# Fitting a helical minibinder to LolD

The site on LolD, the ATP-binding protein of a bacterial lipoprotein-releasing system, poses a mixed chemical problem. Aliphatic and aromatic side chains lie among charges, amides and loop backbone, so a binder must cover greasy surface without stranding polar groups. Ours is a 66-residue minibinder that meets the site with two helices.

Target sequence: MGFAIKTKNITKVYKVGKTNISVLKGITLDIKEGETISVVGPSGAGKSTLLHIIGLMDKPTTGTIYVEGITNTDNEKTLAKFRNESLGFIFQFYNLLPEFTAIENIMMPAMILGESESNIRKKSHDLISEIELAKRAEHLSSELSGGEQQRIAIARALINSPKILIADEPTGNLDRHTGESIINLMLKLQLNYKFTLIVATHNEEIAKKFSKTIKLVDGQIV

Starting binder: MTKKEMRKIVEEIQEEFYKELRKVLKEGLEFVKKTKDEDDYIATYDFYFQSLQIMDSMNKILKELE

Backbone model:
């Protein structure tokens, strides 16, 4: 079993006017391929910043990161290709494209990469069935509940068969029961597709469903 | 300016962003089909993905205003 993610002393500092704000203060962690990880901590602890860095979406100020054979010092084309093909990302607010149907939102990442229409159609129908929304395929995002929108966003994140799925407060805009069903869906899909799953949440009950918990407070693992 | 007035402005900006995003994505899809070039796929995907991040940020602002 290899490592999906390894970090060594990751820092992140933002300049705001004349002030430096230190958001990550030396993060060293290892995540094995296929692990399910929760990142817990209060608002402002640095969870989103950490997720963006380990997803190669943002660069650390200092430190090193290895993600699925790629380091933070590889050229931008290599990093972008990883984000395209190996990373799925789930946002708190779903961010479905409002004038596209549920199935069109799921297909979009694969269409952009130029995959054949027949293969895209097959993969998207399989995914929308697995999230139990096949009857909603032709609905616009405005016609879907928040829970339904997040299920579509999960399928969208999986269409390109990523090695890593990262979710940033994926239940933060959902009630407790709906949020629990979203987490259970992600864990069920993880068992089927074997991706590495990383979820940031402030909810410790959700965190208990994951095999490993990382607690982040004020930019540090505690 | 009231929170209600600020929210309306952000919603108008968001609506224009979605409108332009749809146009750029439709054109981008046609472009990558035509060129079939890895660099064009990568650039178009990164634009799409960054646009989703921007949408997420705007929605966070709207939540803070209500």
């Amino acid at each position: 079993m290899g490592f999906a993610i390894k970090t060594k002393n990751i820092t992140k500092v933002y300049k705001v006017g004349k002030t430096n704000i230190s958001v990550l203060k030396g993060i060293t962690l290892d995540i094995k391929e296929g692990e399910t990880i929760s990142v817990v901590g209060p608002s402002g602890a640095g969870k989103s910043t950490l997720l963006h860095i380990i997803g190669l979406m943002d660069k650390p100020t200092t430190g090193t990161i290895y993600v699925e054979g790629i380091t933070n010092t590889d050229n931008e084309k290599t990093l972008a290709k990883f984000r395209n093909e190996s990373l799925g990302f789930i946002f708190q607010f779903y961010n479905l494209l409002p004038e596209f149907t549920a199935i069109e939102n799921i297909m979009m990442p694969a269409m952009i990469l130029g995959e054949s229409e027949s293969n895209i159609r097959k993969k998207s129908h399989d995914l929308i069935s697995e999230i139990e929304l096949a009857k909603r395929a032709e609905h616009l995002s405005s016609e879907l509940s928040g829970g339904e929108q997040q299920r579509i966003a999960i399928a969208r994140a999986l269409i390109n068969s990523p090695k890593i799925l990262i979710a940033d407060e994926p239940t933060g805009n959902l009630d407790r029961h709906t949020g629990e069903s979203i987490i259970n869906l992600m864990l069920k899909l993880q068992l089927n597709y074997k991706f590495t799953l990383i979820v940031a949440t402030h909810n410790e009950e959700i965190a208990k469903k994951f095999s490993k918990t990382i607690k982040l407070v004020d930019g540090q693992i505690v | 300016m009231t929170k209600k007035e600020m929210r309306k402005i952000v919603e108008e900006i968001q609506e224009e962003f979605y409108k332009e995003l749809r146009k750029v994505l439709k054109e981008g899809l046609e472009f990558v089909k035509k060129t079939k070039d890895e660099d064009d796929y990568i650039a178009t995907y990164d634009f799409y993905f960054q646009s989703l991040q921007i949408m997420d940020s705007m929605n966070k602002i709207l939540k803070e205003l209500e």

All structures and binding outcomes here are computed, not measured. Each step mutates the best design so far, called the reference. Mutated residues are always the binder's, and the partners they touch are LolD's.

## 1. Positions 18, 29 and 48

We put aspartate in place of Tyr18, phenylalanine in place of Leu29 and arginine in place of Tyr48. Tyr18 rests on LolD's Pro98, Leu29 on Met108, Met111 and Ile112, and Tyr48 on Met108, Pro109 and Ile112.

Under these mutations, predicted affinity falls sharply, and no reliable complex emerges. Arginine's charge plausibly suits the nonpolar patch poorly, but the three effects cannot be separated.

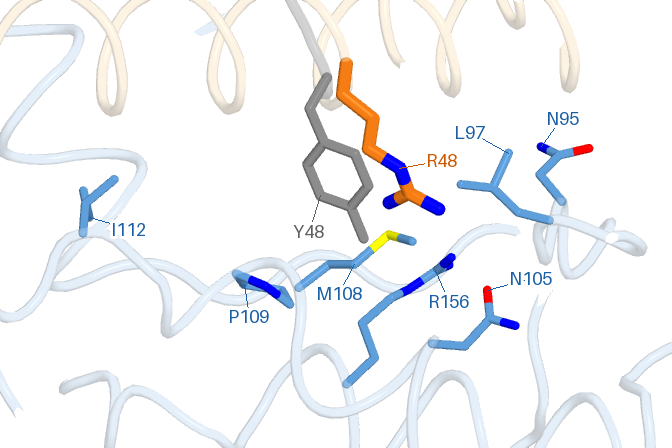
Arginine in place of Tyr48 near Met108, Pro109 and Ile112, with the old side chain gray, the new one orange and target residues blue. These views use one predicted model apiece and draw its polar contacts as dashes; the text counts only contacts that most of the models share.

## 2. Position 52

Phenylalanine goes in place of Leu52, which touches LolD's Phe91 and makes a backbone hydrogen bond with Asn95.

This variant is predicted to bind far less tightly than the reference. The ring keeps those interactions and adds packing with Asn95 and Leu97, but the binder's Asp56 loses its hydrogen bond to Asn95, and its Lys63 leaves Phe93. The extra bulk probably nudges the helix out of position.

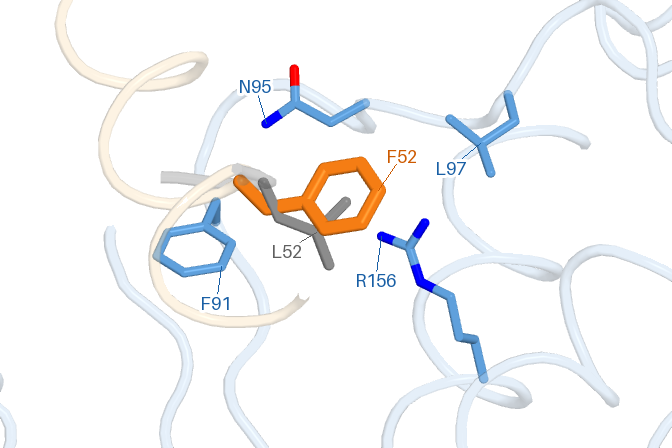
Phenylalanine in place of Leu52, with the target's Phe91, Asn95 and Leu97.

## 3. Positions 45, 49 and 63

We try histidine in place of Tyr45, tyrosine in place of Phe49 and asparagine in place of Lys63. Tyr45 lies against LolD's Asn84, Pro109, Ile112 and Leu113, Phe49 against Met57 and Phe89, and Lys63 against Phe93.

This binder should hold LolD far less avidly than the reference. His45 keeps its neighbors and hydrogen-bonds to Asn84, Asn63 retains Phe93, and Tyr49 loses Met57. So much survives that the contacts hardly explain the drop.

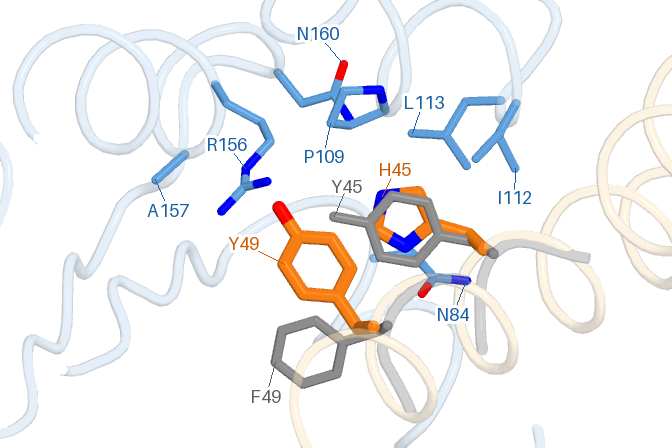
Histidine in place of Tyr45 and tyrosine in place of Phe49, with the target's Asn84, Pro109, Ile112 and Leu113.

## 4. Position 29

Histidine goes in place of Leu29, which nestles against LolD's Met108, Met111 and Ile112.

Computed affinity goes down steeply. His29 touches Met111 and hydrogen-bonds to its backbone but abandons Met108 and Ile112, while the binder's Asp56 loses its bond to Asn95. A polar bond seems poor payment for the lost hydrophobic fit.

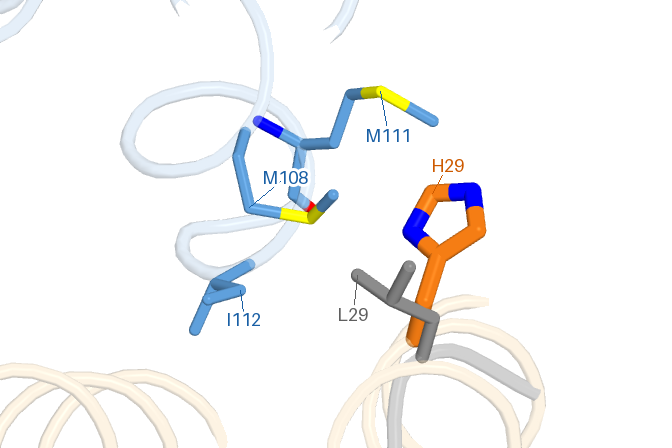
Histidine in place of Leu29, with the target's Met108, Met111 and Ile112.

## 5. Positions 42, 46 and 59

We put methionine in place of Ile42 and tryptophan in place of both Asp46 and Asn59. Ile42 touches LolD's Lys77 and Ala80. Asp46 forms a salt bridge with Arg83 and a hydrogen bond with Asn84, while Asn59 meets Phe93 and hydrogen-bonds to Asn95.

The variant is predicted to bind much less tightly than the reference. Met42 shifts to Ala80, Lys81 and Asn84, Trp46 only grazes Arg83, and Trp59 keeps just Phe93. The lost polar pairings are a likely cost.

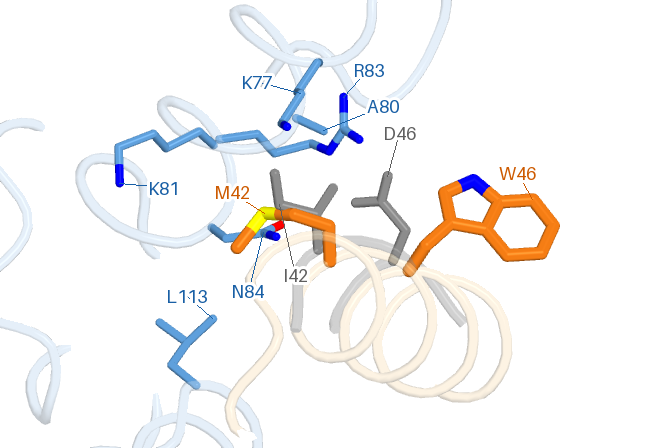
Methionine in place of Ile42 and tryptophan in place of Asp46, with the target's Lys77, Ala80, Arg83 and Asn84.

## 6. Positions 29, 49 and 60

Next come phenylalanine in place of Leu29, leucine in place of Phe49 and threonine in place of Lys60. The original residues cover, respectively, LolD's Met108, Met111 and Ile112; Met57 and Phe89; and Phe93.

We expect much less avid binding than with the reference. Leu49 keeps its partners, but Phe29 trades Met111 and Ile112 for Leu97, and Thr60 leaves Phe93, just brushing Ser48. The binder's Asp56 again loses its bond to Asn95, suggesting a shifted fit.

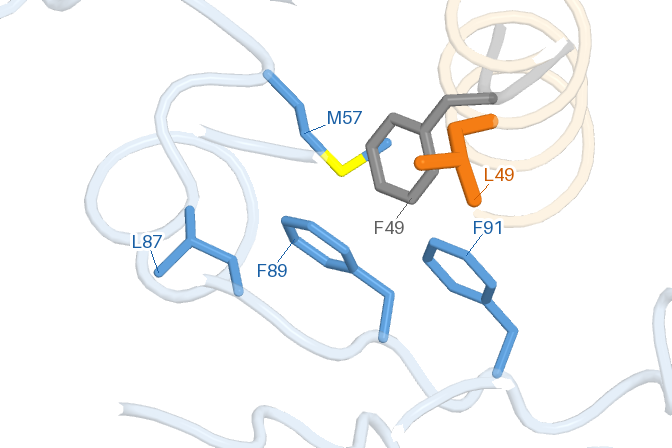
Leucine in place of Phe49, with the target's Met57, Leu87, Phe89 and Phe91.

## 7. Positions 18, 44 and 45

We put valine in place of Tyr18 and glutamate in place of both Thr44 and Tyr45. Tyr18 touches LolD's Pro98, Thr44 touches Ile112, and Tyr45 spans Asn84, Pro109, Ile112 and Leu113.

Predicted affinity drops heavily, and the binder's placement becomes uncertain. Burying carboxylates against Ile112 and its neighbors would be costly, though valine may also contribute.

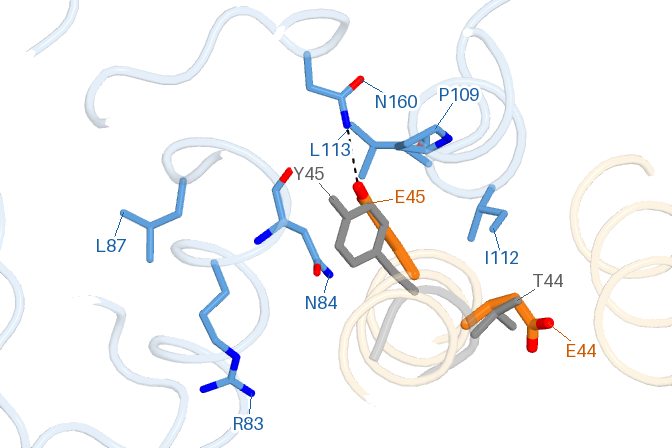
Glutamate in place of Thr44 and Tyr45, with the target's Asn84, Pro109, Ile112 and Leu113.

## 8. Position 45

Phenylalanine in place of Tyr45 removes the hydroxyl from the ring lying on LolD's Asn84, Pro109, Ile112 and Leu113.

This variant is predicted to bind about as tightly as the reference, and is not kept. Phe45 loses only Leu113, while the binder's Phe49 picks up Arg83 and Leu87. The ring apparently does most of the work.

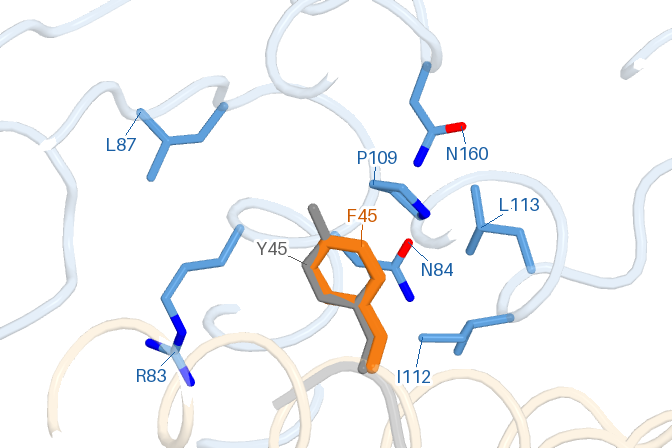
Phenylalanine in place of Tyr45, with the target's Asn84, Pro109, Ile112 and Leu113.

## 9. Position 48

Tryptophan goes in place of Tyr48, which covers LolD's Met108, Pro109 and Ile112.

The binder should hold LolD less avidly than the reference. Trp48 keeps these partners and reaches Arg156, so lost contacts are not the explanation. The larger ring may be crowded.

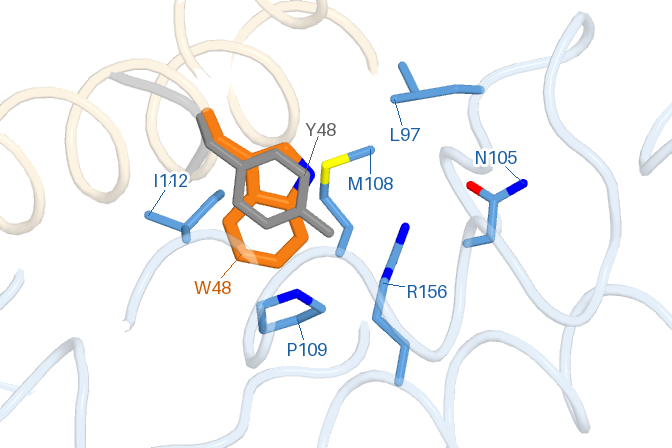
Tryptophan in place of Tyr48, with the target's Met108, Pro109, Ile112 and Arg156.

## 10. Positions 46, 55 and 56

Tyrosine goes in place of Asp46, Met55 and Asp56. Asp46 pairs with LolD's Arg83 and Asn84, and Met55 touches Asn95 and Leu97. Asp56 lies against Phe91 and hydrogen-bonds to Asn95 and the Phe93 backbone.

Computed affinity plunges, leaving no trustworthy arrangement. Exchanging both carboxylates for bulky rings probably dismantles polar anchoring at separate points along the helix.

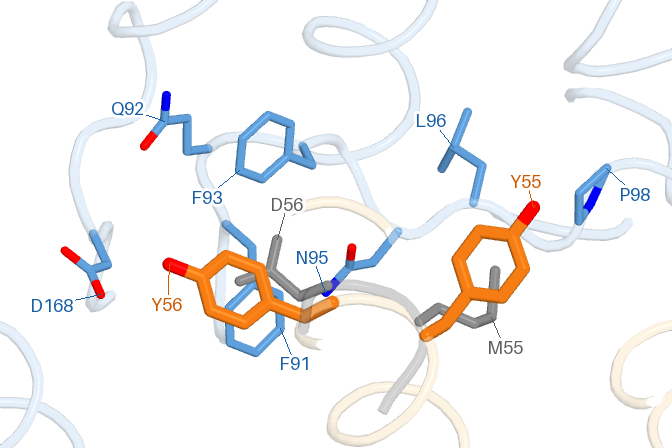
Tyrosine in place of Met55 and Asp56, with the target's Phe91, Phe93 and Asn95.

## 11. Positions 41, 46 and 49

We try aspartate in place of Tyr41, phenylalanine in place of Asp46 and isoleucine in place of Phe49. Tyr41 covers LolD's Leu113 and Gly114, Asp46 bonds to Arg83 and Asn84, and Phe49 meets Met57 and Phe89.

The variant is predicted to bind far less tightly than the reference, with no dependable docking. Putting charge beside a leucine while removing it beside an arginine looks doubly mismatched.

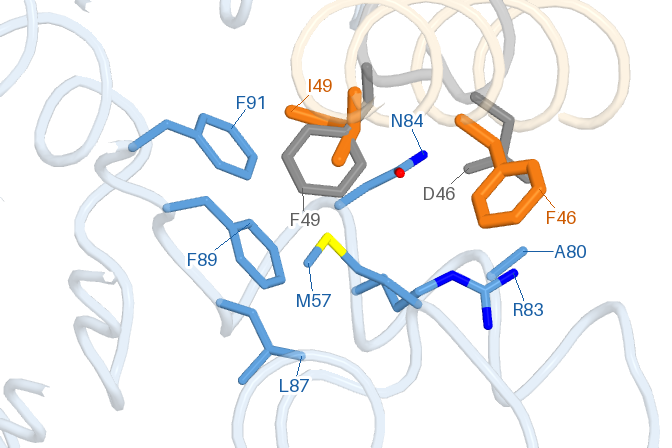
Phenylalanine in place of Asp46 and isoleucine in place of Phe49, with the target's Met57, Arg83, Asn84 and Phe89.

## 12. Position 29

Glutamine goes in place of Leu29, against LolD's Met108, Met111 and Ile112.

Binding should be less avid than the reference's. Gln29 only skims these residues, and the binder's Leu25 loses Leu97. As with histidine, a polar side chain seems unable to match leucine's fit.

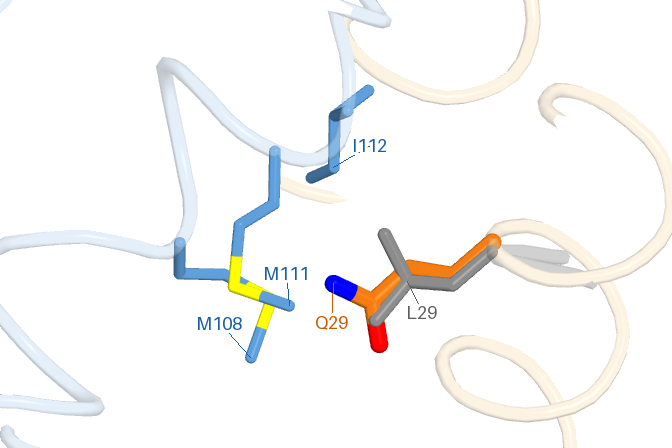
Glutamine in place of Leu29, with the target's Met108, Met111 and Ile112.

## 13. Position 56

Glutamate goes in place of Asp56, which touches LolD's Phe91 and hydrogen-bonds to Asn95 and the Phe93 backbone.

Predicted affinity goes up, and this design becomes the reference. Glu56 keeps those bonds, adds one to the Gln92 backbone and lies against both Phe91 and Phe93. The binder's Lys26 also reaches Phe100. The extra methylene probably lets the carboxylate settle further into the loop.

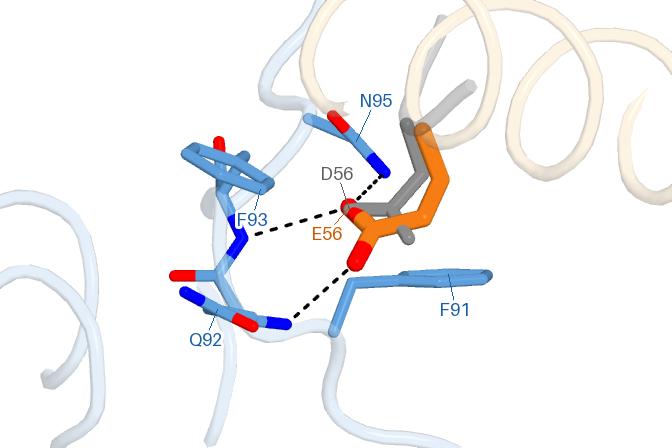
Glutamate in place of Asp56, with the target's Phe91, Gln92, Phe93 and Asn95.

## 14. Positions 29, 38 and 56

We put aspartate in place of Leu29, leucine in place of Glu38 and tryptophan in place of Glu56. Leu29 meets LolD's Met108, Met111 and Ile112, Glu38 forms salt bridges with Lys77 and Lys81, and Glu56 bonds to Gln92, Phe93 and Asn95.

This variant is predicted to bind far less tightly than the reference, and its position is unresolved. Each mutation removes chemistry that complements its partners, so any could be responsible.

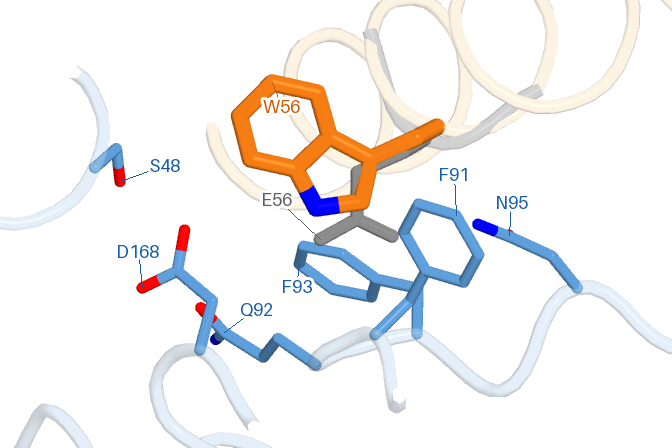
Tryptophan in place of Glu56, laid onto the earlier design's pose, with the target's Phe91, Gln92, Phe93 and Asn95.

## 15. Positions 18, 22 and 49

We try asparagine in place of Tyr18, histidine in place of Arg22 and methionine in place of Phe49. In the reference, Tyr18 touches LolD's Pro98, Arg22 lies along Glu99 and Phe100, and Phe49 meets Met57, Phe89 and Phe91.

This binder should hold LolD more avidly than the reference, and all three mutations carry forward. Asn18 and His22 keep the same partners, Met49 makes only glancing contact, and the binder's Leu25 gains Phe100. The first helix may sit better, but the contacts explain little, and no single mutation can take the credit.

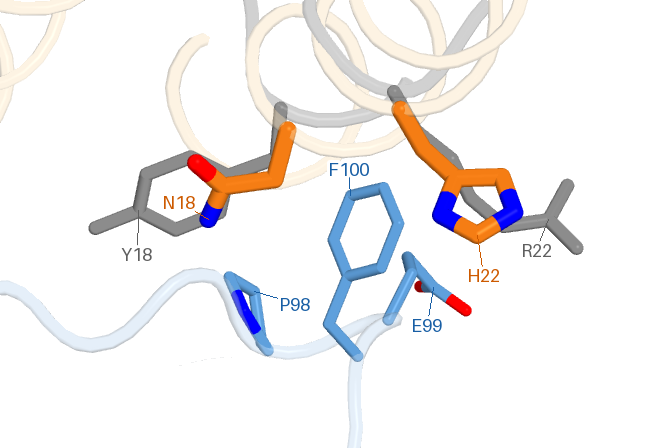
Asparagine in place of Tyr18 and histidine in place of Arg22, with the target's Pro98, Glu99 and Phe100.

## 16. Position 22

Phenylalanine goes in place of His22, which rests on LolD's Glu99 and Phe100.

Predicted affinity holds about steady, so histidine stays. Phe22 keeps both partners, though the binder's Met55 loses Leu97. Either ring seems able to cover this surface.

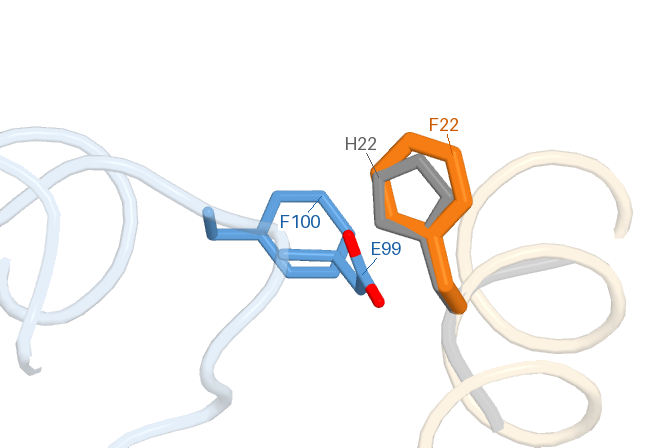
Phenylalanine in place of His22, with the target's Glu99 and Phe100.

## 17. Positions 25, 41 and 56

We put proline in place of Leu25, phenylalanine in place of Tyr41 and aspartate in place of Glu56. Leu25 touches LolD's Leu97 and Phe100, Tyr41 covers Leu113 and Gly114, and Glu56 bonds to Gln92, Phe93 and Asn95.

The variant is predicted to bind much less tightly than the reference, and yields no credible complex. Aspartate permitted docking earlier, so suspicion falls mainly on proline disrupting the first helix.

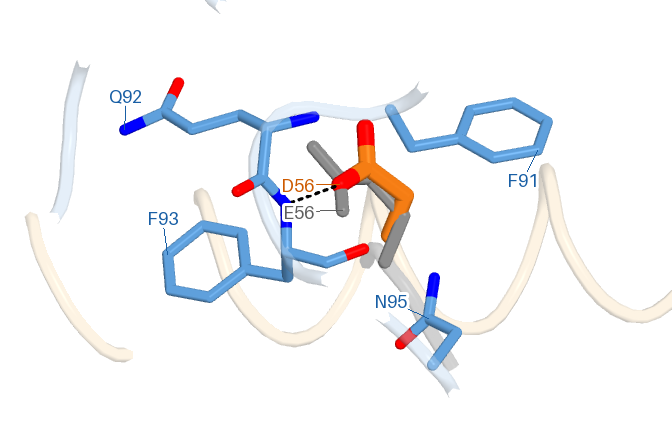
Aspartate in place of Glu56, with the target's Phe91, Gln92, Phe93 and Asn95.

## 18. Position 56

Methionine goes in place of Glu56, which lies against LolD's Phe91 and Phe93 and hydrogen-bonds to Asn95 and the Gln92 and Phe93 backbone.

We expect less avid binding than with the reference. Met56 retains only Phe91, and new hydrogen bonds from the binder's His22 and Lys63, to Glu99 and Asn173 respectively, do not compensate. Length without a carboxylate appears insufficient.

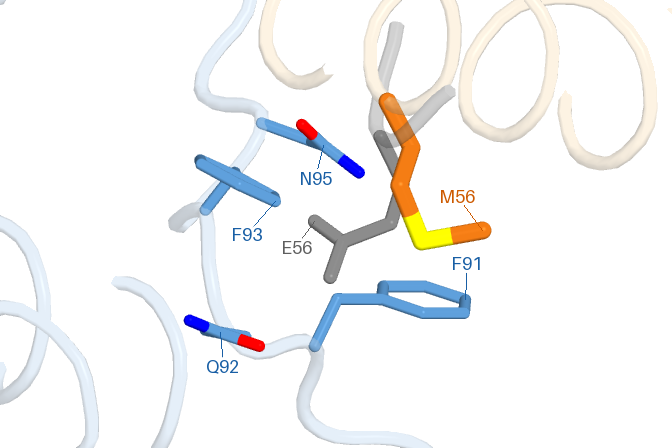
Methionine in place of Glu56, with the target's Phe91, Gln92, Phe93 and Asn95.

## What LolD asks of a binder

The best design comes from step 15. It carries Asn18, His22, Met49 and Glu56, and is predicted to bind far more tightly than the start, with a confidently modelled interface.

Final binder: MTKKEMRKIVEEIQEEFNKELHKVLKEGLEFVKKTKDEDDYIATYDFYMQSLQIMESMNKILKELE

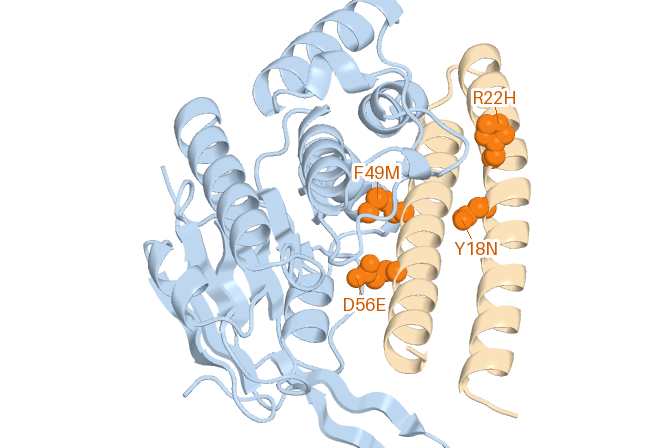
The final complex, with the target pale blue, the binder pale orange and side chains that differ from the start as orange spheres.

The predictions favor well-fitted hydrophobic cover over LolD's Met108 to Leu113: leucine at binder position 29, tyrosine or phenylalanine at 45, and tyrosine at 48. The binder's Leu25 and Leu52 extend that cover to the target's Leu97 and Phe91. Position 22 accepts either histidine or phenylalanine, while Asn18 and Met49 are supported only together with His22.

The clearest polar preference is glutamate at binder position 56, long enough to reach both the backbone of the target's Gln92 and Phe93 and its Asn95. The binder's Glu38, Asp39 and Asp46 complement LolD's Lys77, Lys81 and Arg83, though none is tested alone.

The predictions argue against polar residues at 29, larger rings at 48 or 52, and losing the carboxylate at 56. More tentatively, they disfavor charges on the hydrophobic patch, aromatics at 46 and proline within a helix.